Substitutions in a minibinder against the Src SH2 domain

The starting design was a helical minibinder of 83 residues, set against the SH2 domain of the Src tyrosine kinase from Rous sarcoma virus. All structures and binding effects described here were computed, and none was measured.

Target sequence: WYFGKITRRESERLLLNPENPRGTFLVRESETTKGAYCLSVSDFDNAKGLNVKHYKIRKLDSGGFYITSRTQFSSLQQLVAYYSKHADGLCHRLTNVC

Starting binder sequence: QSLANFDVDRAEDVAALVRLLRRSPEGRRVLERIRRVGLRRPERAYDRFLRWARRNGYEALADRVEMLSDEREFVEKVLAQAR

Structure prediction before any mutation:
Amino acid sequence: WYFGKITRRESERLLLNPENPRGTFLVRESETTKGAYCLSVSDFDNAKGLNVKHYKIRKLDSGGFYITSRTQFSSLQQLVAYYSKHADGLCHRLTNVC
Amino acid sequence: QSLANFDVDRAEDVAALVRLLRRSPEGRRVLERIRRVGLRRPERAYDRFLRWARRNGYEALADRVEMLSDEREFVEKVLAQAR
């Protein structure tokens, strides 16, 4: 699921494929914040159709990763595993690797 | 109006957030900070908003804003709704 240094636009191109089920995702580097990552997730609903949401993954100097500071993880792998079971504020839980 | 499902891409949600900020002196100071320096220092305006929201019991709203990939996007959307 880690796509490294791809742009927001490229992530949207990959995720806006009609064959992608809701919660199809990738992790990429943040374009604007060094040392941060971005979680890009596909979603669908009747109002918006197929769309992509982008969430910043922040890293603490102490070593933790989080999207919201109340829910922190020791690794990106643990973060992805958690959000694969719980939407917990995401547009959808993570389902398929893009 | 509830902002627990806040979506920065929905103009009506951002407008409701701006109205919420205007309801108290402290919220108005946060909005003024965003207006004065938000685009120069979007991360500072963003952090100040999050502290205000959590202190005032808007934890779900704070989480939804904290999740945003771009602090500048938040600031820009707020400015578009605040006049």

The binder laid the end of helix 4 against the target. Its Met67 touched target Tyr55, Ile67, Thr68, Gly89 and Leu90 and made a backbone hydrogen bond with target Lys56. In the following loop, binder Ser69 hydrogen-bonded to target Arg8 and rested on His54 and Tyr55. Salt bridges joined binder Asp7 to target Lys48 and Lys53, binder Asp9 to target Lys53, binder Asp63 to target Arg70, and binder Glu71 to target Lys56 and Arg58.

Each design was made from, and compared with, the best one so far, called the template. Substitutions always refer to the binder.

1. R64A left predicted binding about unchanged. Binder Arg64, in helix 4, had lain against target Gly89, whereas alanine made no lasting contact. That touch apparently contributed little, and the starting design remained the template.

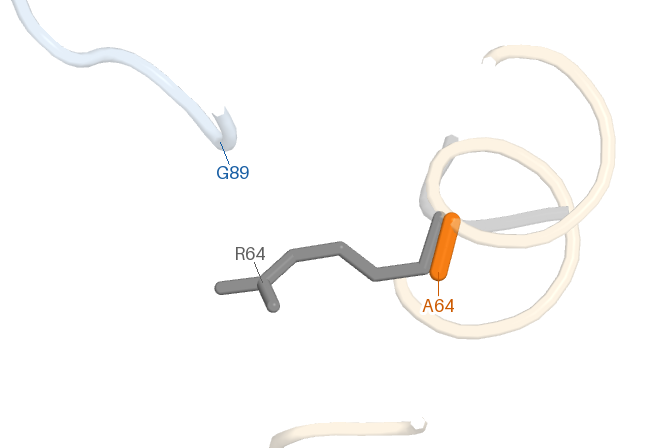
R64A near target Gly89, with the old side chain in gray, the new one in orange and target residues in blue. These views use one predicted model apiece and draw its polar contacts as dashes; some don't hold up in repeat predictions, and the text doesn't count them.

2. L50M+M67I came out behind in the prediction. Binder Leu50, in helix 3, had no stable contact with the target, while Met67 lay within the interface. The model could not place this design reliably. A β-branched isoleucine may fit poorly where flexible methionine had been, but the two substitutions could not be separated.

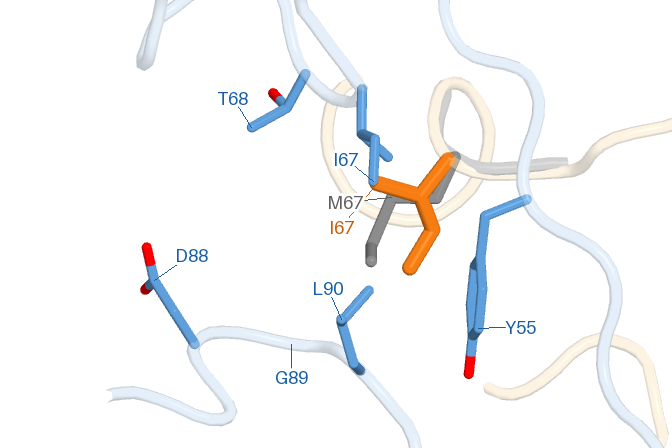
M67I with target Tyr55, Ile67, Thr68, Gly89 and Leu90.

3. D63Q made no real difference to predicted binding. Binder Asp63, in helix 4, had rested on target Thr68 and paired with Arg70; neutral glutamine only grazed these and Asp88. Binder Glu66 also lost its contacts with target Thr68 and Ser69. These interactions seemed dispensable in this template.

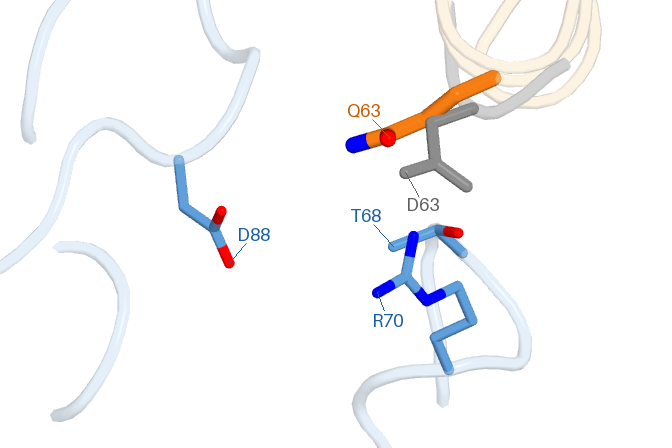
D63Q with target Thr68, Arg70 and Asp88.

4. D7R+D63Q was less likely to bind, by the model, and gave no dependable structure of the complex. Since D63Q alone had been tolerated, suspicion fell on D7R. It put a positive charge in the binder loop where Asp7 had paired with target Lys48 and Lys53, plausibly turning attraction into repulsion.

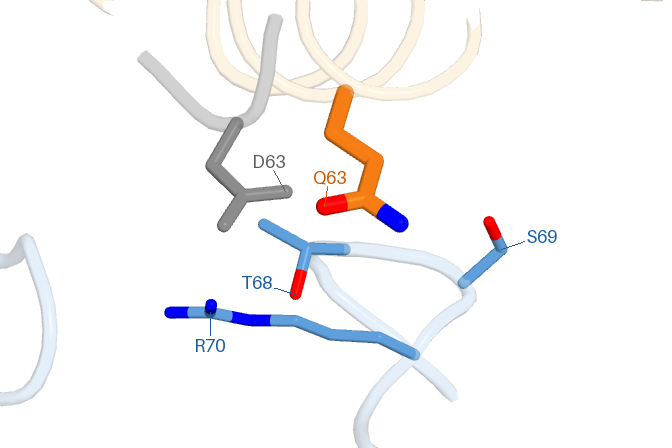
D63Q with target Thr68, Ser69 and Arg70.

5. With E66V+M67K, predicted binding was reduced, and the binder's placement became uncertain. Binder Glu66, in helix 4, had touched target Thr68 and hydrogen-bonded to Ser69 and Arg58. Valine has no polar side chain to offer, and lysine brought a charge to the largely nonpolar site of binder Met67. Either could have been responsible.

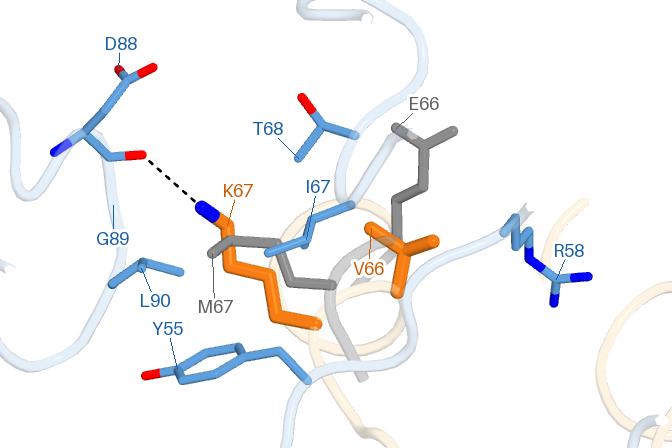
E66V+M67K with target Tyr55, Arg58, Ile67, Thr68 and Leu90.

6. R64Q came out level with the template in the prediction. Glutamine kept the contact with target Gly89 and added a hydrogen bond to its backbone, while binder Arg10 gained a salt bridge with target Asp45. The additions brought no evident benefit, and position 64 again looked permissive.

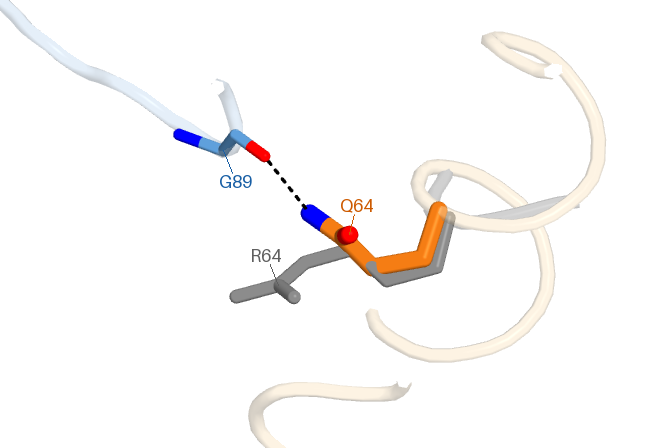
R64Q beside target Gly89.

7. M67A was about as likely to bind as the template, by the model. Alanine gave up the methionine's packing but kept the backbone hydrogen bond with target Lys56, and binder Arg54 came close to the like-charged target Arg70. A side chain with extensive contacts was thus not essential. The backbone bond may have mattered more, and a small residue may be easier to accommodate here than a branched or charged one.

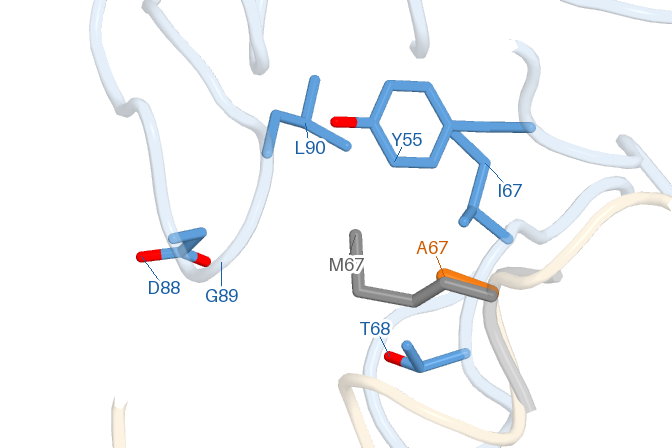
M67A with target Tyr55, Ile67, Thr68, Gly89 and Leu90.

8. Predicted binding held steady with Y46K+S69P. Binder Tyr46, in helix 3, had hydrogen-bonded to target Arg58; lysine instead set a like charge nearby. Proline at binder position 69 lost the hydrogen bond to target Arg8 but lay against His54, Tyr55 and Lys56. Binder Arg54 again approached target Arg70. Neither hydrogen bond seemed essential, although opposing effects could have cancelled.

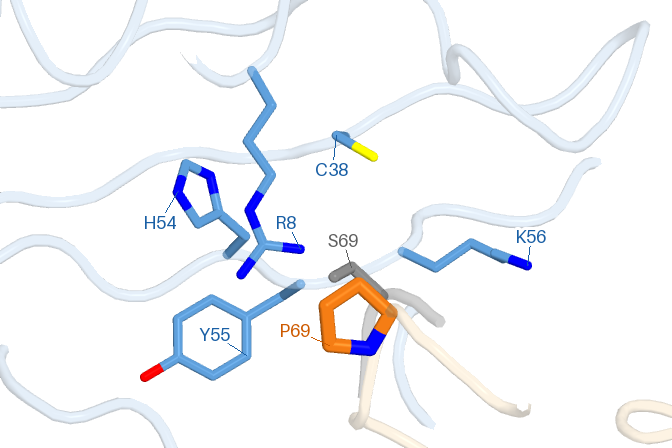
S69P with target Arg8, His54, Tyr55 and Lys56.

9. D9W came out neither ahead nor behind in the prediction. The binder loop lost the salt bridge from Asp9 to target Lys53, and tryptophan merely brushed target Arg8. Binder Asp7 let go of target Lys48, and binder Ser69 left target His54 and Tyr55. In exchange, binder Leu68 met target Tyr55, and binder Arg64 and Ser69 hydrogen-bonded to target Gly89 and Arg58, respectively. The rearrangement may have offset the losses.

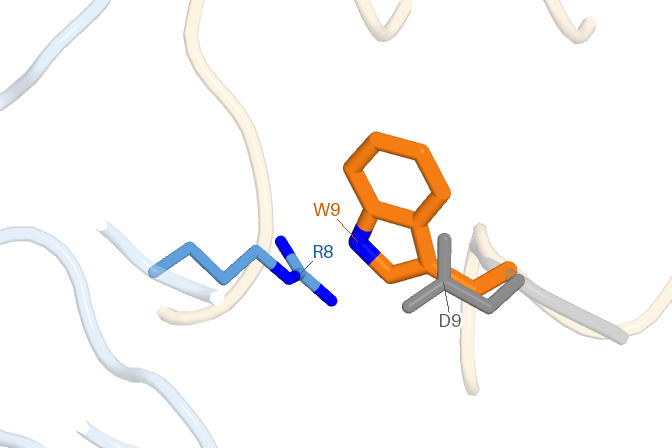
D9W near target Arg8, with the old binder laid onto the new pose.

10. Q81A left predicted binding where it was. Neither glutamine nor alanine at this position in binder helix 5 held any contact with the target, which fitted the lack of effect.

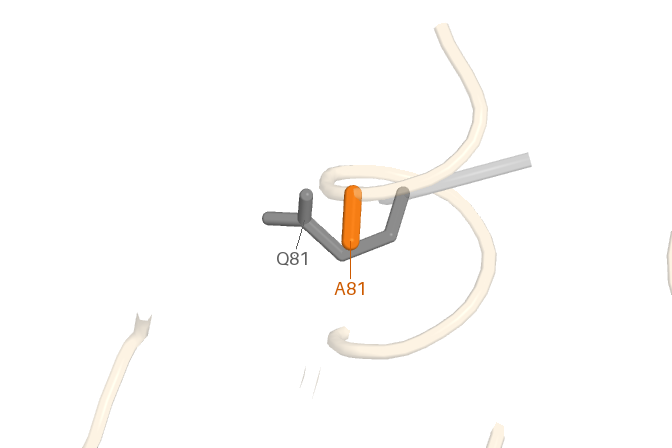
Q81A, with no target residue close enough to be drawn.

11. For E73D, predicted binding was essentially unchanged. Binder Glu73, in helix 5, had only just reached target Arg8, and the shorter aspartate made no persistent contact. The charge was preserved and there was little interaction to lose.

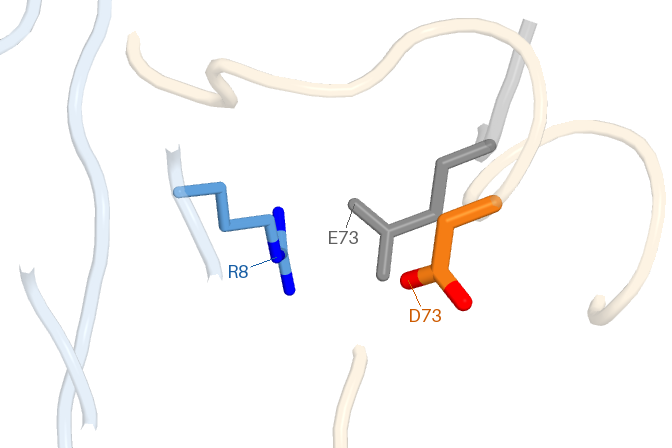
E73D near target Arg8.

12. S69R came out behind in the prediction, with no trustworthy placement of the binder. Binder Ser69 had accepted a hydrogen bond from target Arg8. Arginine would bring both bulk and positive charge to that basic site, so crowding and repulsion were likely explanations.

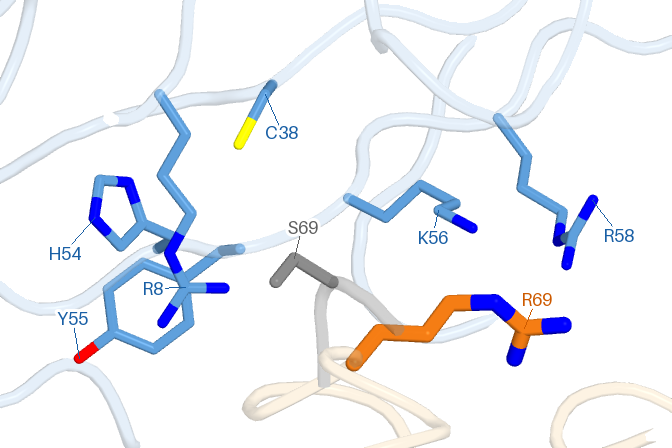
S69R with target Arg8, His54, Tyr55, Lys56 and Arg58.

13. E73P made the design less likely to bind, by the model, which found no convincing arrangement for the complex. Losing the faint contact with target Arg8 had cost nothing evident in design 11. Proline, however, removes the charge and lacks a backbone NH, and it may have distorted binder helix 5.

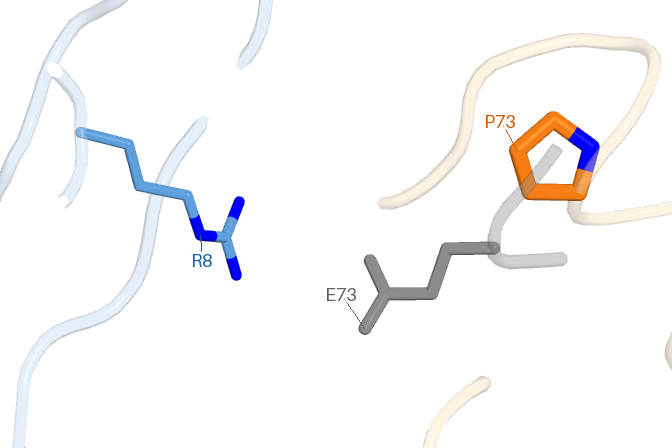
E73P near target Arg8.

14. S69D came out far ahead in the prediction. Where binder Ser69 had hydrogen-bonded to target Arg8, aspartate formed salt bridges with both Arg8 and Arg28 while resting on His54, Tyr55 and Lys56. In SH2 domains these arginines normally hold the phosphate of a phosphotyrosine. A compact anion seemed to suit the site, consistent with the indifference to uncharged proline and the setback with arginine. This design became the template.

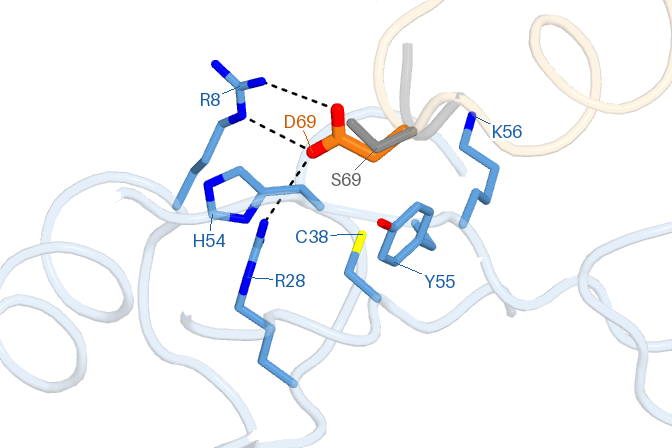
S69D with target Arg8, Arg28, His54, Tyr55 and Lys56.

15. D63E improved predicted binding. Binder Asp63 had touched target Thr68 and Arg70 and formed a salt bridge with the latter; glutamate kept only the salt bridge. Its longer reach may have allowed better geometry, since uncharged glutamine of similar length had not helped the earlier template, but the contacts alone did not explain the gain. D63E joined S69D in the template.

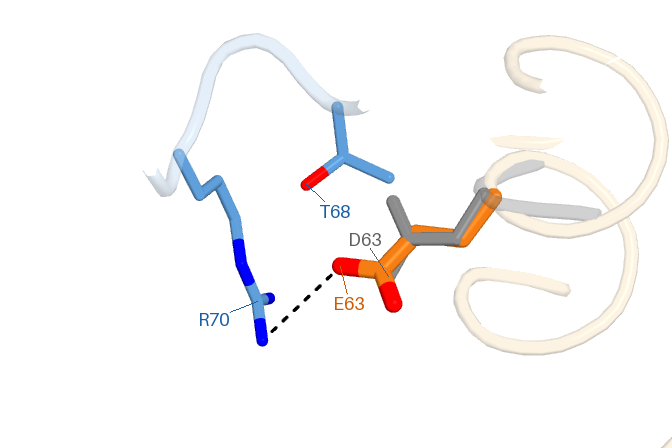
D63E with target Thr68 and Arg70.

16. With D69S, predicted binding was greatly reduced. The restored serine hydrogen-bonded to target Arg8 and the His54 backbone and kept the neighboring packing, but the salt bridges to target Arg8 and Arg28 were gone. Binder Glu66 also lost its hydrogen bonds to target Ser69, while binder Glu63 settled against target Arg70. Neutral hydrogen bonds apparently could not replace the charge, and the template kept Asp69.

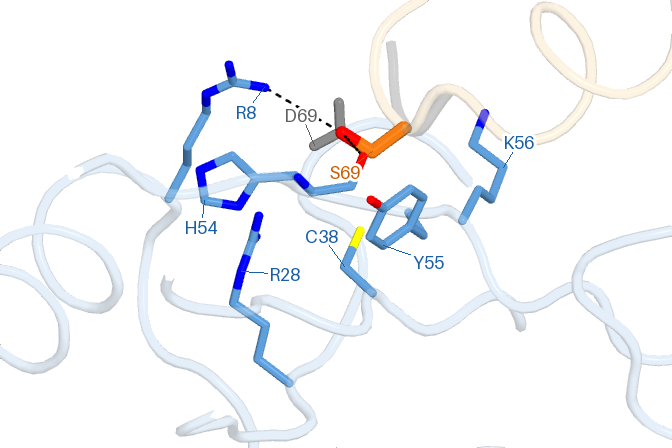
D69S with target Arg8, Arg28, His54, Tyr55 and Lys56.

17. V37E+E66G was more likely to bind, by the model. Position 37, in binder helix 2, had no lasting target contact before or after. Glycine at binder position 66 gave up the glutamate's contacts with target Thr68 and Ser69. The contacts did not account for the improvement. Added negative charge on helix 2 or a freer backbone near the end of helix 4 might have helped, but neither substitution was tested alone. Both entered the template.

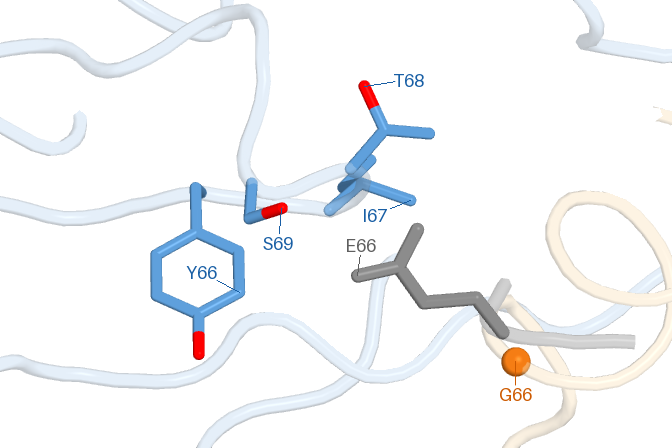
E66G with target Tyr66, Ile67, Thr68 and Ser69.

18. D7Q came out far behind in the prediction. Binder Asp7 had paired with target Lys48 and Lys53, whereas glutamine held on to nothing. Binder Asp9 picked up target Lys48 and binder Asp69 touched target Cys38, without making up the loss. Together with design 4, this suggested that position 7 needed a negative charge. The template retained Asp7.

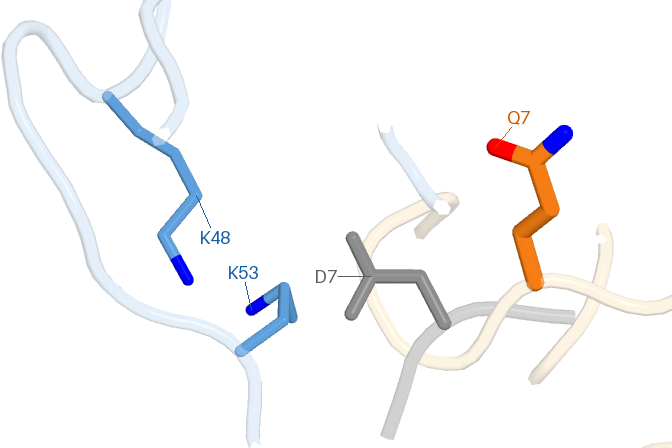
D7Q with target Lys48 and Lys53.

19. D70Y+E73A was much less likely to bind, by the model. Binder Asp70, in the loop, had skimmed target Arg8; tyrosine lay against Arg8 and His54 and hydrogen-bonded to the Val52 backbone. Alanine removed the salt bridge that binder Glu73 made with target Arg8 in this template. Binder Asp69 lost target Arg28 and Tyr55, and binder Met67 lost target Thr68, despite new contacts from binder Glu63, Leu68 and the Asp69 backbone. Removing two acids and adding a ring may have displaced Asp69, though the blame could not be divided.

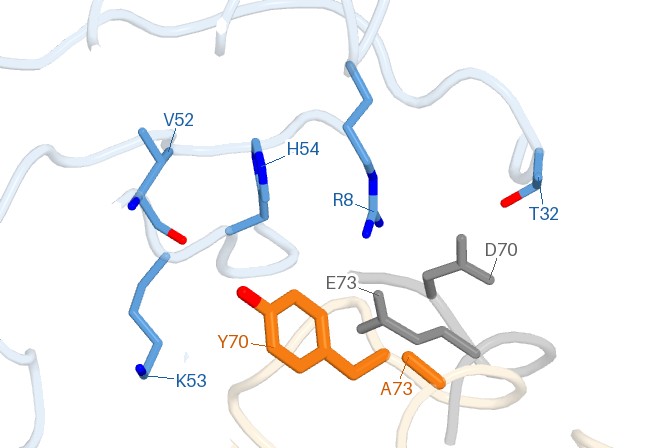
D70Y+E73A with target Arg8, Thr32, Val52, Lys53 and His54.

The best design overall was design 17, carrying V37E+D63E+E66G+S69D. It came out far ahead of the starting design in the prediction, and its interface was modelled with confidence.

Final binder sequence: QSLANFDVDRAEDVAALVRLLRRSPEGRRVLERIRREGLRRPERAYDRFLRWARRNGYEALAERVGMLDDEREFVEKVLAQAR

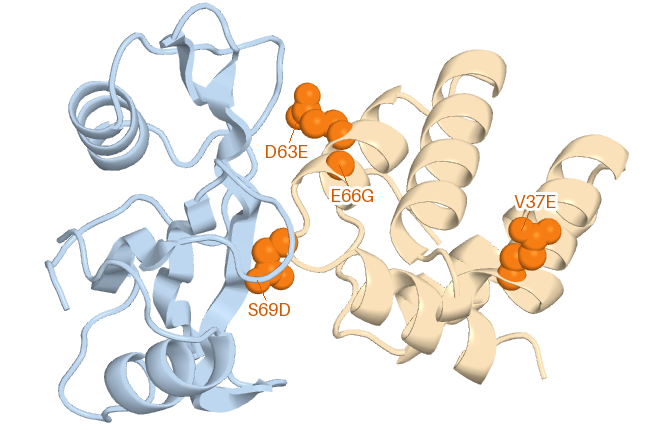
The whole final complex, with the target in pale blue, the binder in pale orange and the side chains that differ from the start as orange spheres.

The predictions favored a binder that met this basic surface with well-placed acids. The clearest needs were aspartate at binder position 69, for target Arg8 and Arg28, and an acid at binder position 7, for target Lys48 and Lys53. Glutamate was preferred at binder position 63, facing target Arg70. Binder Glu71 and Glu73 added salt bridges to target Lys56, Arg58 and Arg8, although their individual worth was not established. Binder position 67 supplied a backbone hydrogen bond to target Lys56 and accepted methionine or alanine, while positions 9, 64 and 81 tolerated the changes tried. Glu37 and Gly66 were favored as a pair.

The predictions argued against neutral or positive residues in place of binder Asp7 and Asp69, against proline at position 73, and against replacing Asp70 and Glu73 together with tyrosine and alanine. Isoleucine and lysine at position 67 were suspect, though each was seen only alongside another substitution. Extra contacts mattered less to the model than negative charge in the right places.